# Fitting a minibinder to a DUF2334 domain-containing protein

This site on a DUF2334 domain-containing protein from Eubacteriales sets aromatic and aliphatic side chains beside charged residues and loops with exposed backbone. A binder has to cover the oily surface while leaving the polar groups with partners or water.

Target sequence: MKVAIRDDDTSYFTKPADLQKAYDFLSDEDCVSLSVVPYTVPVHRGDVYPYGKKIAMDYYDIAKNMELLEYLKENYKQGKIDILLHGYSHEYKLLKKKWIAEMKWKSGNQLKKEIAKGKKHLEKLLNISISVFVAPNNSIDRKAMSVLEELQMDYSGIIGVGDRKLNLRYIYNFIVRWGFRIIKKIQYPCIMNYGKHKELNAYTLDDYERLIYEYHICKKKKSPFVIYTHYWQLNTNDKSKKLIEQIYNYVIKDGAKIVPLSECFK

Starting binder, a 72-residue minibinder: DDDDADLSPSMRMLREFMRLMDRLVYAENNDPDELEEVERELRRFARRVRRSPDGGSPLSQFMLGLADAALN

In silico complex, binder last:
């Protein structure tokens, strides 16, 4: 049984020690999958300042954190981390009194340039190939999806089909997703093929009994089970840290392997 | 949308429905205020489908059945 642990928001501001602390329960044979923001802004939703208000508003290049880059290279080589692309900057825009996530407020042309640039930048810095995308705030629509198809990237999550070009495959996929959601009361667990890319749901780290139910449904369907969280959440919230440890211990005792998320699409 | 220019009225209605249902899933997990708005829009959509000349059609009944399951 394949399990993946996805961690979002690795960036210029990330310290290796924070990742090590958050995932200190993993064995040397386990892999955590990091979705990386290549040119992060220092604010969350434009009004939350996790690094303090004195940090200048700018696009912070991950390449300038040499300690983090060395950590990522070494642990990737050892099979202890996987690297995914997490937008470009994770920048929000305020429109009509609502903070709109990066993939939704940027134009298609801007997304094409920035996603391609961010992908190539990380690949060059780390000497790797990146094939999986995670949208900031899990928020994505047709124009960003089209960019992922051009770049031959798979998506960790489920993109809605209503914003896609309408065809029989997308209608079929919609029926399958909603049929499963109504009957089993969870998001569709299996890889969903859209021809030019694949999608695989990642389940929120929220409740032990719900996660165990989702795990067993994925196991029965012979589908990878993906959980997502954040190292900054694990390091500041004891309940979240205890929850991920409890789920980890359960699935390991059940014979699961904690694998790179990129392997779950193969 | 320019993709919608070639769609029949029934297929345009199906696309609108699919967009509402996708918004519902996102809002349930990410946005409580959006959830209330989407639920209101879905109820208005369902009323429009019931009032349409094709309200008894298999497609309309499928959309109404799924909307009811999602709202309850």
């Amino acid at each position: 049984m394949k399990v993946a642990i996805r961690d979002d928001d690795t960036s210029y501001f990330t310290k290796p020690a924070d990742l090590q602390k958050a995932y200190d329960f993993l064995s040397d044979e386990d892999c955590v999958s990091l979705s990386v923001v290549p040119y992060t802004v220092p604010v969350h939703r434009g009004d939350v300042y996790p690094y303090g208000k004195k940090i200048a508003m700018d696009y912070y290049d991950i390449a300038k954190n040499m300690e983090l880059l060395e950590y990522l290279k070494e642990n990737y080589k050892q099979g202890k981390i996987d690297i995914l692309l997490h937008g470009y900057s994770h920048e929000y825009k305020l429109l009509k009194k609502k903070w709109i996530a990066e993939m939704k407020w940027k134009s298609g042309n801007q997304l094409k340039k920035e996603i391609a640039k961010g992908k190539k930048h990380l690949e060059k810095l780390l000497n790797i190939s990146i094939s999986v995308f995670v949208a900031p705030n899990n928020s994505i629509d047709r124009k960003a999806m089209s960019v992922l198809e051009e770049l031959q990237m798979d998506y960790s999550g489920i993109i809605g089909v209503g914003d896609r070009k309408l065809n029989l495959r997308y209608i079929y996929n919609f029926i399958v997703r909603w049929g499963f959601r109504i009957i089993k009361k969870i998001q569709y667990p299996c890889i969903m093929n859209y021809g030019k890319h694949k999608e695989l749901n990642a389940y929120t780290l929220d409740d032990y009994e719900r996660l165990i139910y989702e795990y067993h449904i994925c196991k029965k369907k012979k589908s990878p089970f993906v959980i997502y969280t954040h190292y900054w959440q694990l390091n500041t919230n004891d309940k979240s840290k205890k929850l991920i440890e409890q789920i980890y211990n359960y699935v390991i005792k059940d014979g699961a392997k904690i694998v790179p998320l990129s392997e779950c699409f193969k | 949308d320019d993709d919608d220019a070639d769609l029949s009225p029934s297929m345009r209605m199906l696309r609108e429905f699919m967009r509402l249902m996708d918004r519902l899933v996102y809002a349930e997990n990410n946005d409580p205020d959006e959830l209330e708005e989407v639920e209101r829009e879905l109820r208005r959509f369902a009323r429009r489908v019931r009032r349409s000349p094709d309200g008894g059609s298999p497609l309309s009944q499928f959309m109404l059945g799924l909307a009811d399951a999602a709202l309850n």

All structures and changes in binding here are computed predictions, not laboratory measurements. Each design is made from, and compared with, the best so far, called the parent sequence. Edited positions always belong to the binder.

## The helical face around target F174

The first design carries L66→E, replacing a helix 4 leucine that rests on target F174, W178 and I182. Swapping in glutamate is predicted to leave a far weaker binder. No reliable bound arrangement emerges, probably because a carboxylate is costly to bury among nonpolar side chains.

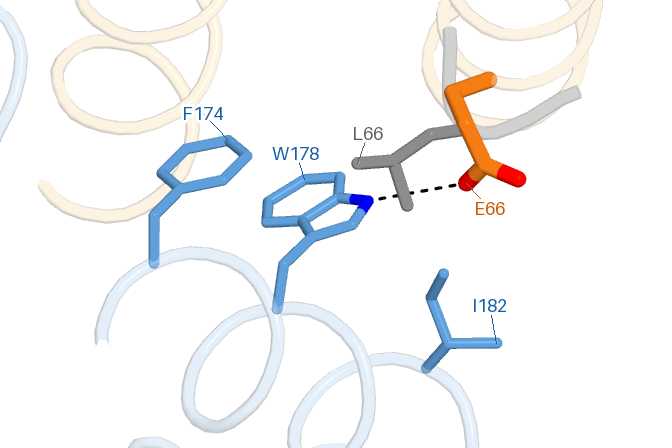
L66→E beside target F174, W178 and I182, with the old side chain gray, the new one orange and target residues blue. The close-ups each come from a single predicted structure, whose polar contacts are dashed; some don't hold up in repeat predictions, and the text doesn't count them.

F17→I changes a helix 2 ring that lies against target F174. Once isoleucine is in the sequence, predicted affinity is lower. It makes no lasting contact, and binder L66 and A70 lose target W178, suggesting that the ring also supports neighbouring packing.

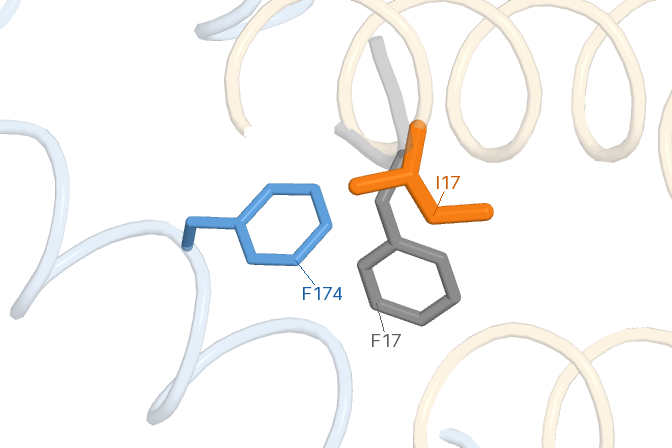
F17→I beside target F174.

In L7→M + L14→W + A70→V, the old residues touch target L166, I171 and W178, respectively. The predicted outcome is a loss of binding. All keep their partners and W14 adds target F174, but binder D22 loses its salt bridge to target R177. The extra bulk may shift the binder.

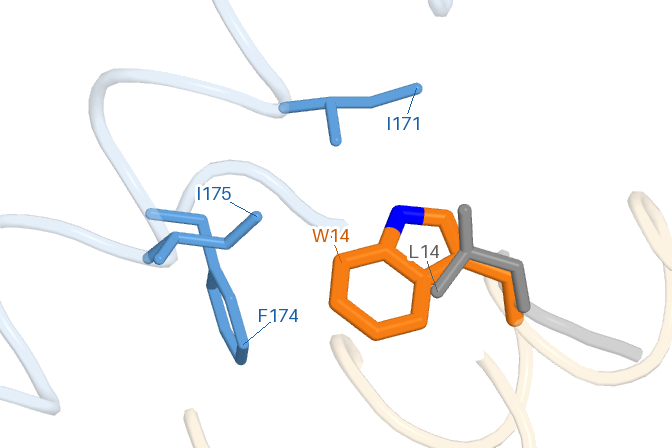
L14→W with target I171, F174 and I175.

F17→Y adds a hydroxyl to the ring touching target F174. Swapping in tyrosine should, by prediction, weaken the binder. Y17 still meets F174, but binder L66 no longer does, so the fit here may depend on phenylalanine's exact shape and nonpolar tip.

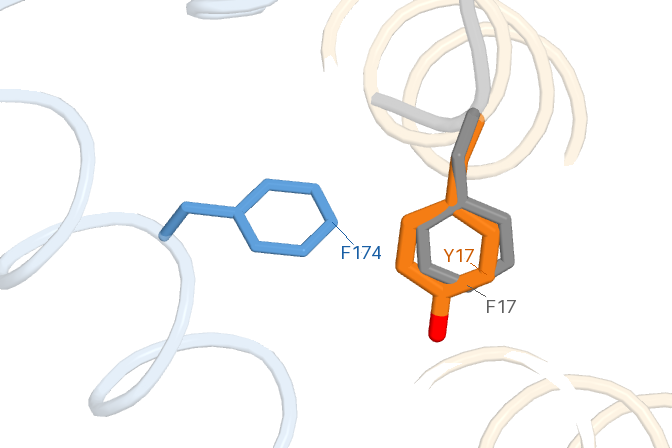
F17→Y beside target F174.

## The charged rim and neighbouring loops

D3→V + R19→Y + E28→F replaces residues that form salt bridges with target R142, D163 and R181, respectively. Once these edits are in, computed affinity is much lower. V3 retains packing on target K165, Y19 grazes D163 and F28 finds no stable partner. The lost charge pairs are the likely cause, though their individual worth is unknown.

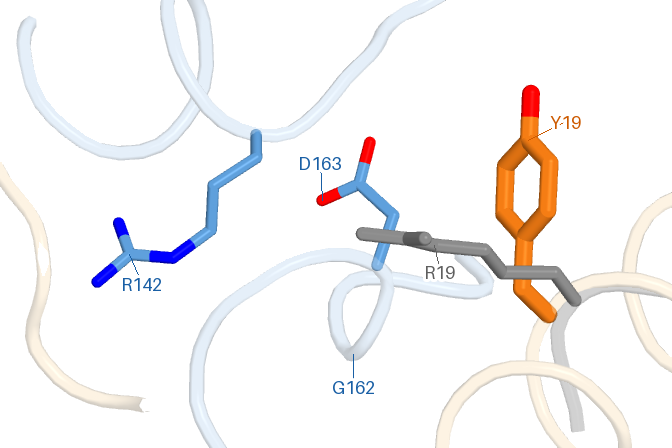
R19→Y with target R142, G162 and D163.

R15→I removes a helix 2 arginine that hydrogen-bonds to the backbone of target R164 but sits near the like charge of R142. The modelled outcome is a loss of binding. I15 leans on target L166 while binder M18 loses it, and binder D3 switches its salt bridge from R142 to K165. Isoleucine may disturb its neighbours.

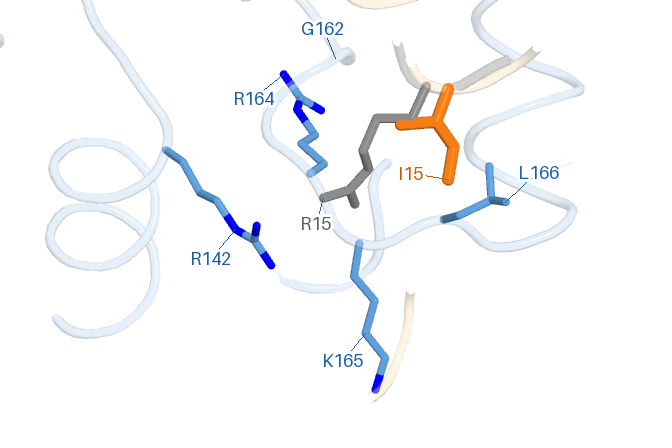
R15→I with target R142, R164, K165 and L166.

In N29→V + N30→Q + V38→A, the helix 2 asparagines only brush target Q187 and N137, and V38 in helix 3 has no regular target contact. Swapping in these residues gives a stronger predicted binder, which becomes the parent sequence. V29 and Q30 touch the target lightly around N138, and A38 stays clear. Binder D22 gains a hydrogen bond to target W178 and binder L24 packs on that ring, so the benefit may come from reseating helix 2. No single edit can take the credit.

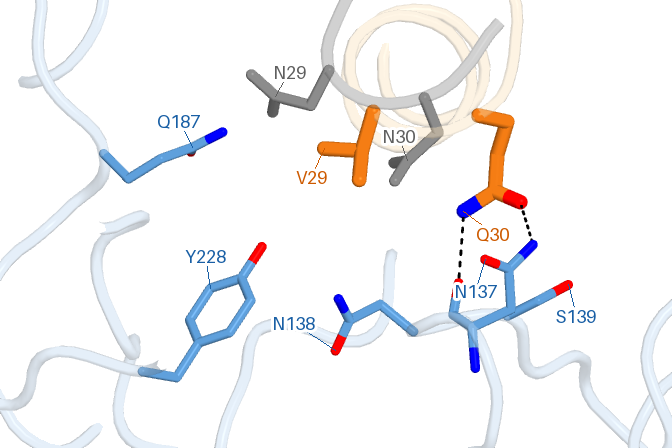
N29→V and N30→Q with target N137, N138, S139, Q187 and Y228.

## The groove between the target's loops and helix

L66→M alters the leucine on target F174, W178 and I182. Once methionine is in place, predicted affinity is essentially unchanged, and the parent sequence stays. M66 covers F174 and W178 without I182. A flexible nonpolar chain apparently serves where glutamate does not.

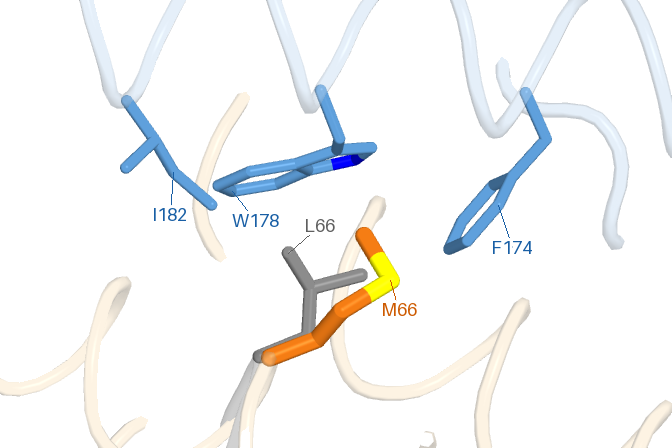
L66→M with target F174, W178 and I182.

D22→L + V25→I + Q30→A changes the aspartate that bonds to target R177, W178 and the V161 backbone, a valine resting on W178, and a glutamine skimming N137 to S139. The predicted outcome is a large loss of binding, with no dependable placement. Leucine cannot make the aspartate's polar bonds, a plausible cause, although the other edits may contribute.

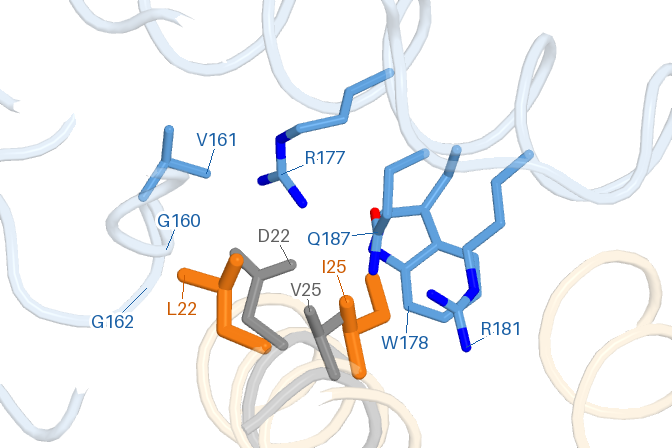
D22→L and V25→I near target V161, R177, W178 and R181, with the variant laid onto the parent's pose.

In L14→S + M18→Q + Y26→T, L14 touches target I171, M18 spans V161, L166, I171 and F174, and Y26 lies on I159 and G160. Swapping in these polar residues is expected to leave a much weaker binder. No convincing complex forms, probably because so much nonpolar packing disappears together.

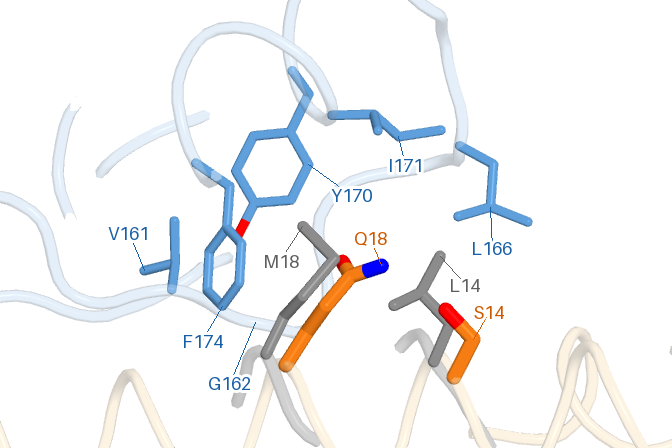
L14→S and M18→Q with target V161, L166, I171 and F174.

L7→Q + Q30→L + L66→I alters L7 on target L166, Q30 at the edge of the N138 loop, and L66 on the aromatic face. Once these are in, modelled affinity is lower. L30 packs on target N138 and I158, but Q7 hardly reaches L166 and I66 loses regular contact. Those losses seem to outweigh the gain, and branched isoleucine may lack the necessary reach.

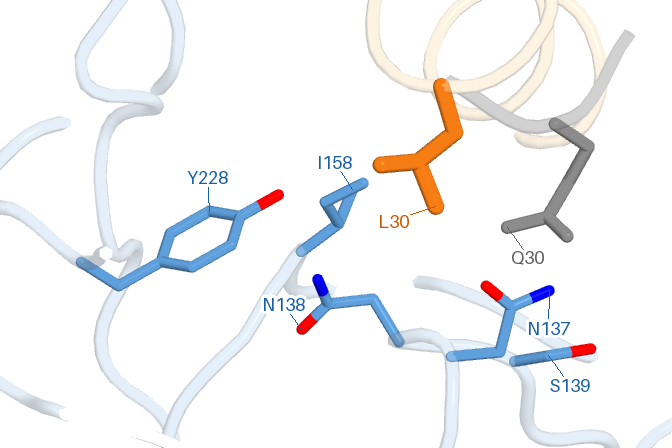
Q30→L with target N137, N138, S139 and I158.

In D3→W + M21→F + Y26→I, D3 pairs with target R142, M21 covers F174 and W178, and Y26 hydrogen-bonds to the G160 backbone. The computed outcome is a large loss of binding. W3 lies across target R142, R164 and K165, F21 keeps its partners, and I26 makes only glancing contact. Binder D22 also loses its bond to W178. Added rings apparently do not repay the missing polar bonds.

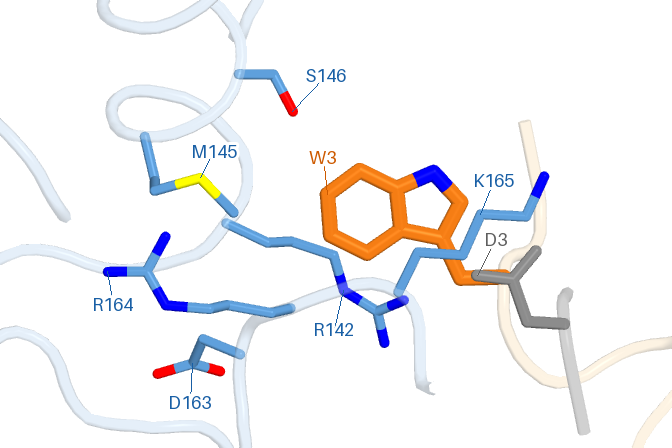
D3→W with target R142, R164 and K165.

R15→E + D22→I + A70→L replaces the arginine bonded to target R164, the aspartate paired with R177, and an alanine that meets W178 in the starting design. Swapping them in predicts a far weaker binder, with no trustworthy bound structure. Removing D22 is again a suspect, though it is never tested alone.

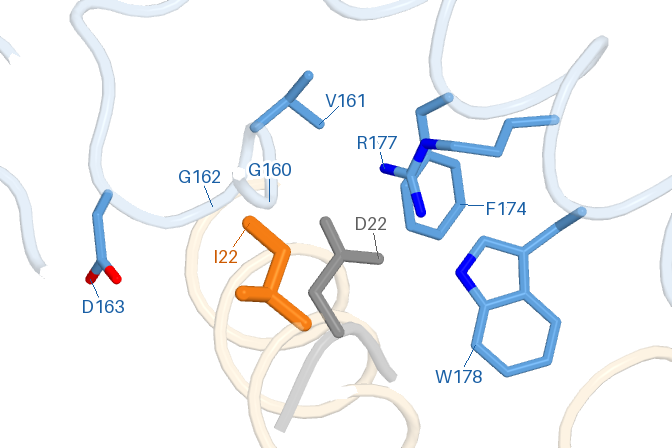
D22→I near target F174, R177 and W178, with the variant laid onto the parent's pose.

M18→A shortens the methionine spanning target V161, L166, I171 and F174. Once alanine is in the sequence, predicted affinity is far lower. A18 reaches only F174, while binder L14 loses target I171 and binder D22 loses its bond to W178. Methionine seems to fill a hollow and steady the surrounding contacts.

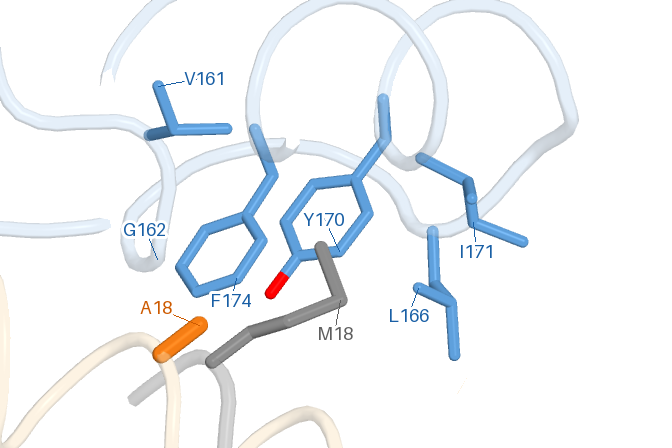
M18→A with target V161, L166, I171 and F174.

## The length of binder helix 2

V25→G removes the side chain resting on target W178. The predicted outcome is a gain in binding, and this design becomes the parent sequence. The backbone of G25 hydrogen-bonds to target R181, binder M18 gains Y170, and binder Y26 gains I158 and V161. Glycine usually destabilizes helices, but here it may allow a closer approach.

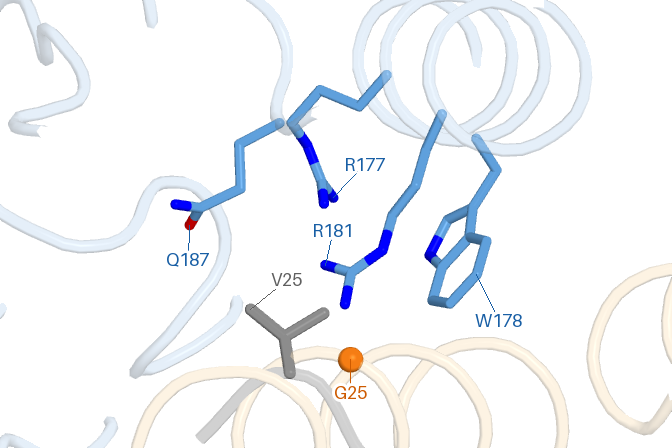
V25→G with target R177, W178, R181 and Q187.

R15→G removes the arginine that bonds to the target R164 backbone and now also packs on L166. Swapping in glycine leaves an equally good predicted binder, and the parent sequence is kept. G15 just grazes L166. Relief from repulsion by target R142 may offset the lost contacts, so isoleucine's earlier cost probably reflects more than the missing arginine.

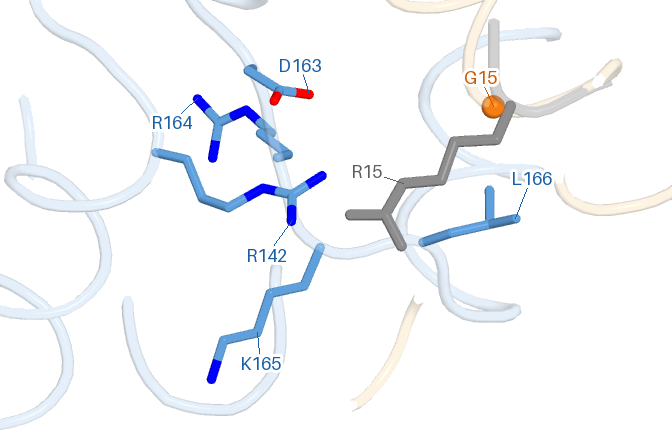
R15→G with target R142, R164 and L166.

In F17→L + M18→L + G25→P, F17 touches target F174, M18 spans L166, Y170, I171 and F174, and G25 bonds to R181. Once these edits are in, computed affinity is much lower. L17 loses contact, L18 keeps only Y170 and F174, and P25 packs on W178, R181 and Q187 without the hydrogen bond. Thinner packing and a proline-strained helix could both contribute.

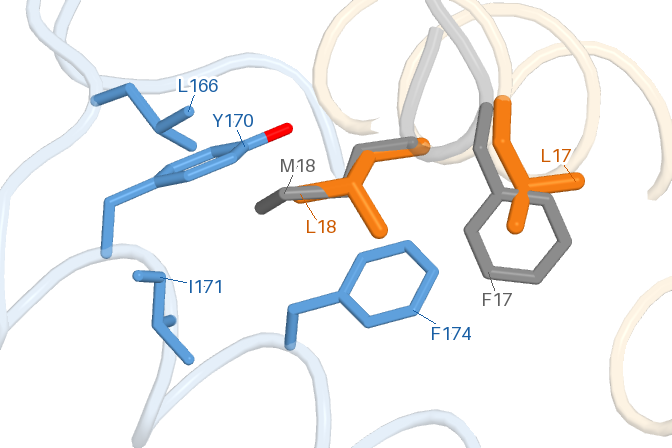
F17→L and M18→L with target L166, Y170, I171 and F174.

D3→E + R15→D + V29→Q changes D3, paired with target R142; R15, bonded to the R164 backbone; and V29, packed on I158 and Q187. The predicted outcome is a loss of binding. D15 takes over the salt bridge to R142, E3 scarcely touches K165, and Q29 keeps its packing and adds a hydrogen bond to Q187. These contacts do not clearly explain the decline.

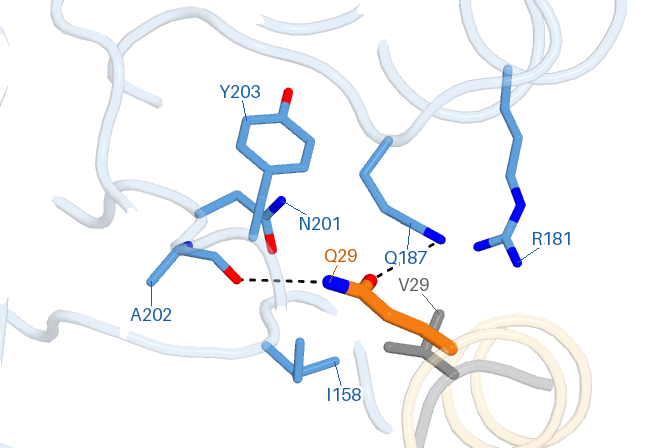
V29→Q with target I158, R181 and Q187.

## What the target wants from a binder

The best design carries V25→G + N29→V + N30→Q + V38→A. It has a confidently modelled interface and is predicted to bind far better than the start.

Final sequence: DDDDADLSPSMRMLREFMRLMDRLGYAEVQDPDELEEAERELRRFARRVRRSPDGGSPLSQFMLGLADAALN

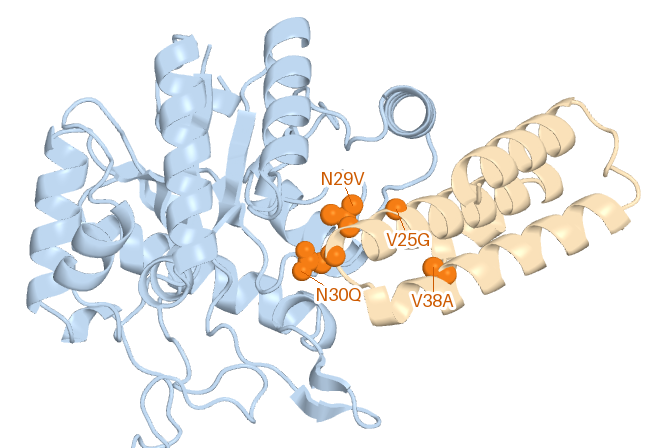
The whole final complex, with the target pale blue, the binder pale orange and side chains that differ from the start as orange spheres.

The predictions favor a closely fitted nonpolar surface over target L166, I171, F174, W178 and I182. On the binder, that means phenylalanine at 17, a long methionine at 18, and leucine or methionine at 66, supported by L14 and M21. Glycine is favored over valine at 25, where the backbone can meet target R181.

Around this core, the predictions favor keeping binder D22 against target R177 and W178, Y26 against the loops, and the salt bridges from D3, R19 and E28, although these are tested only in groups. Binder V29 and Q30, adopted together with A38, finish against target I158, with V29 also on Q187 and Q30 hydrogen-bonded to N137, N138 and Y228. Position 15 tolerates arginine or glycine, but isoleucine is disfavored.

The predictions argue against a negative charge at 66, a short side chain at 18, isoleucine or tyrosine at 17, and trading several polar bonds for hydrophobic bulk.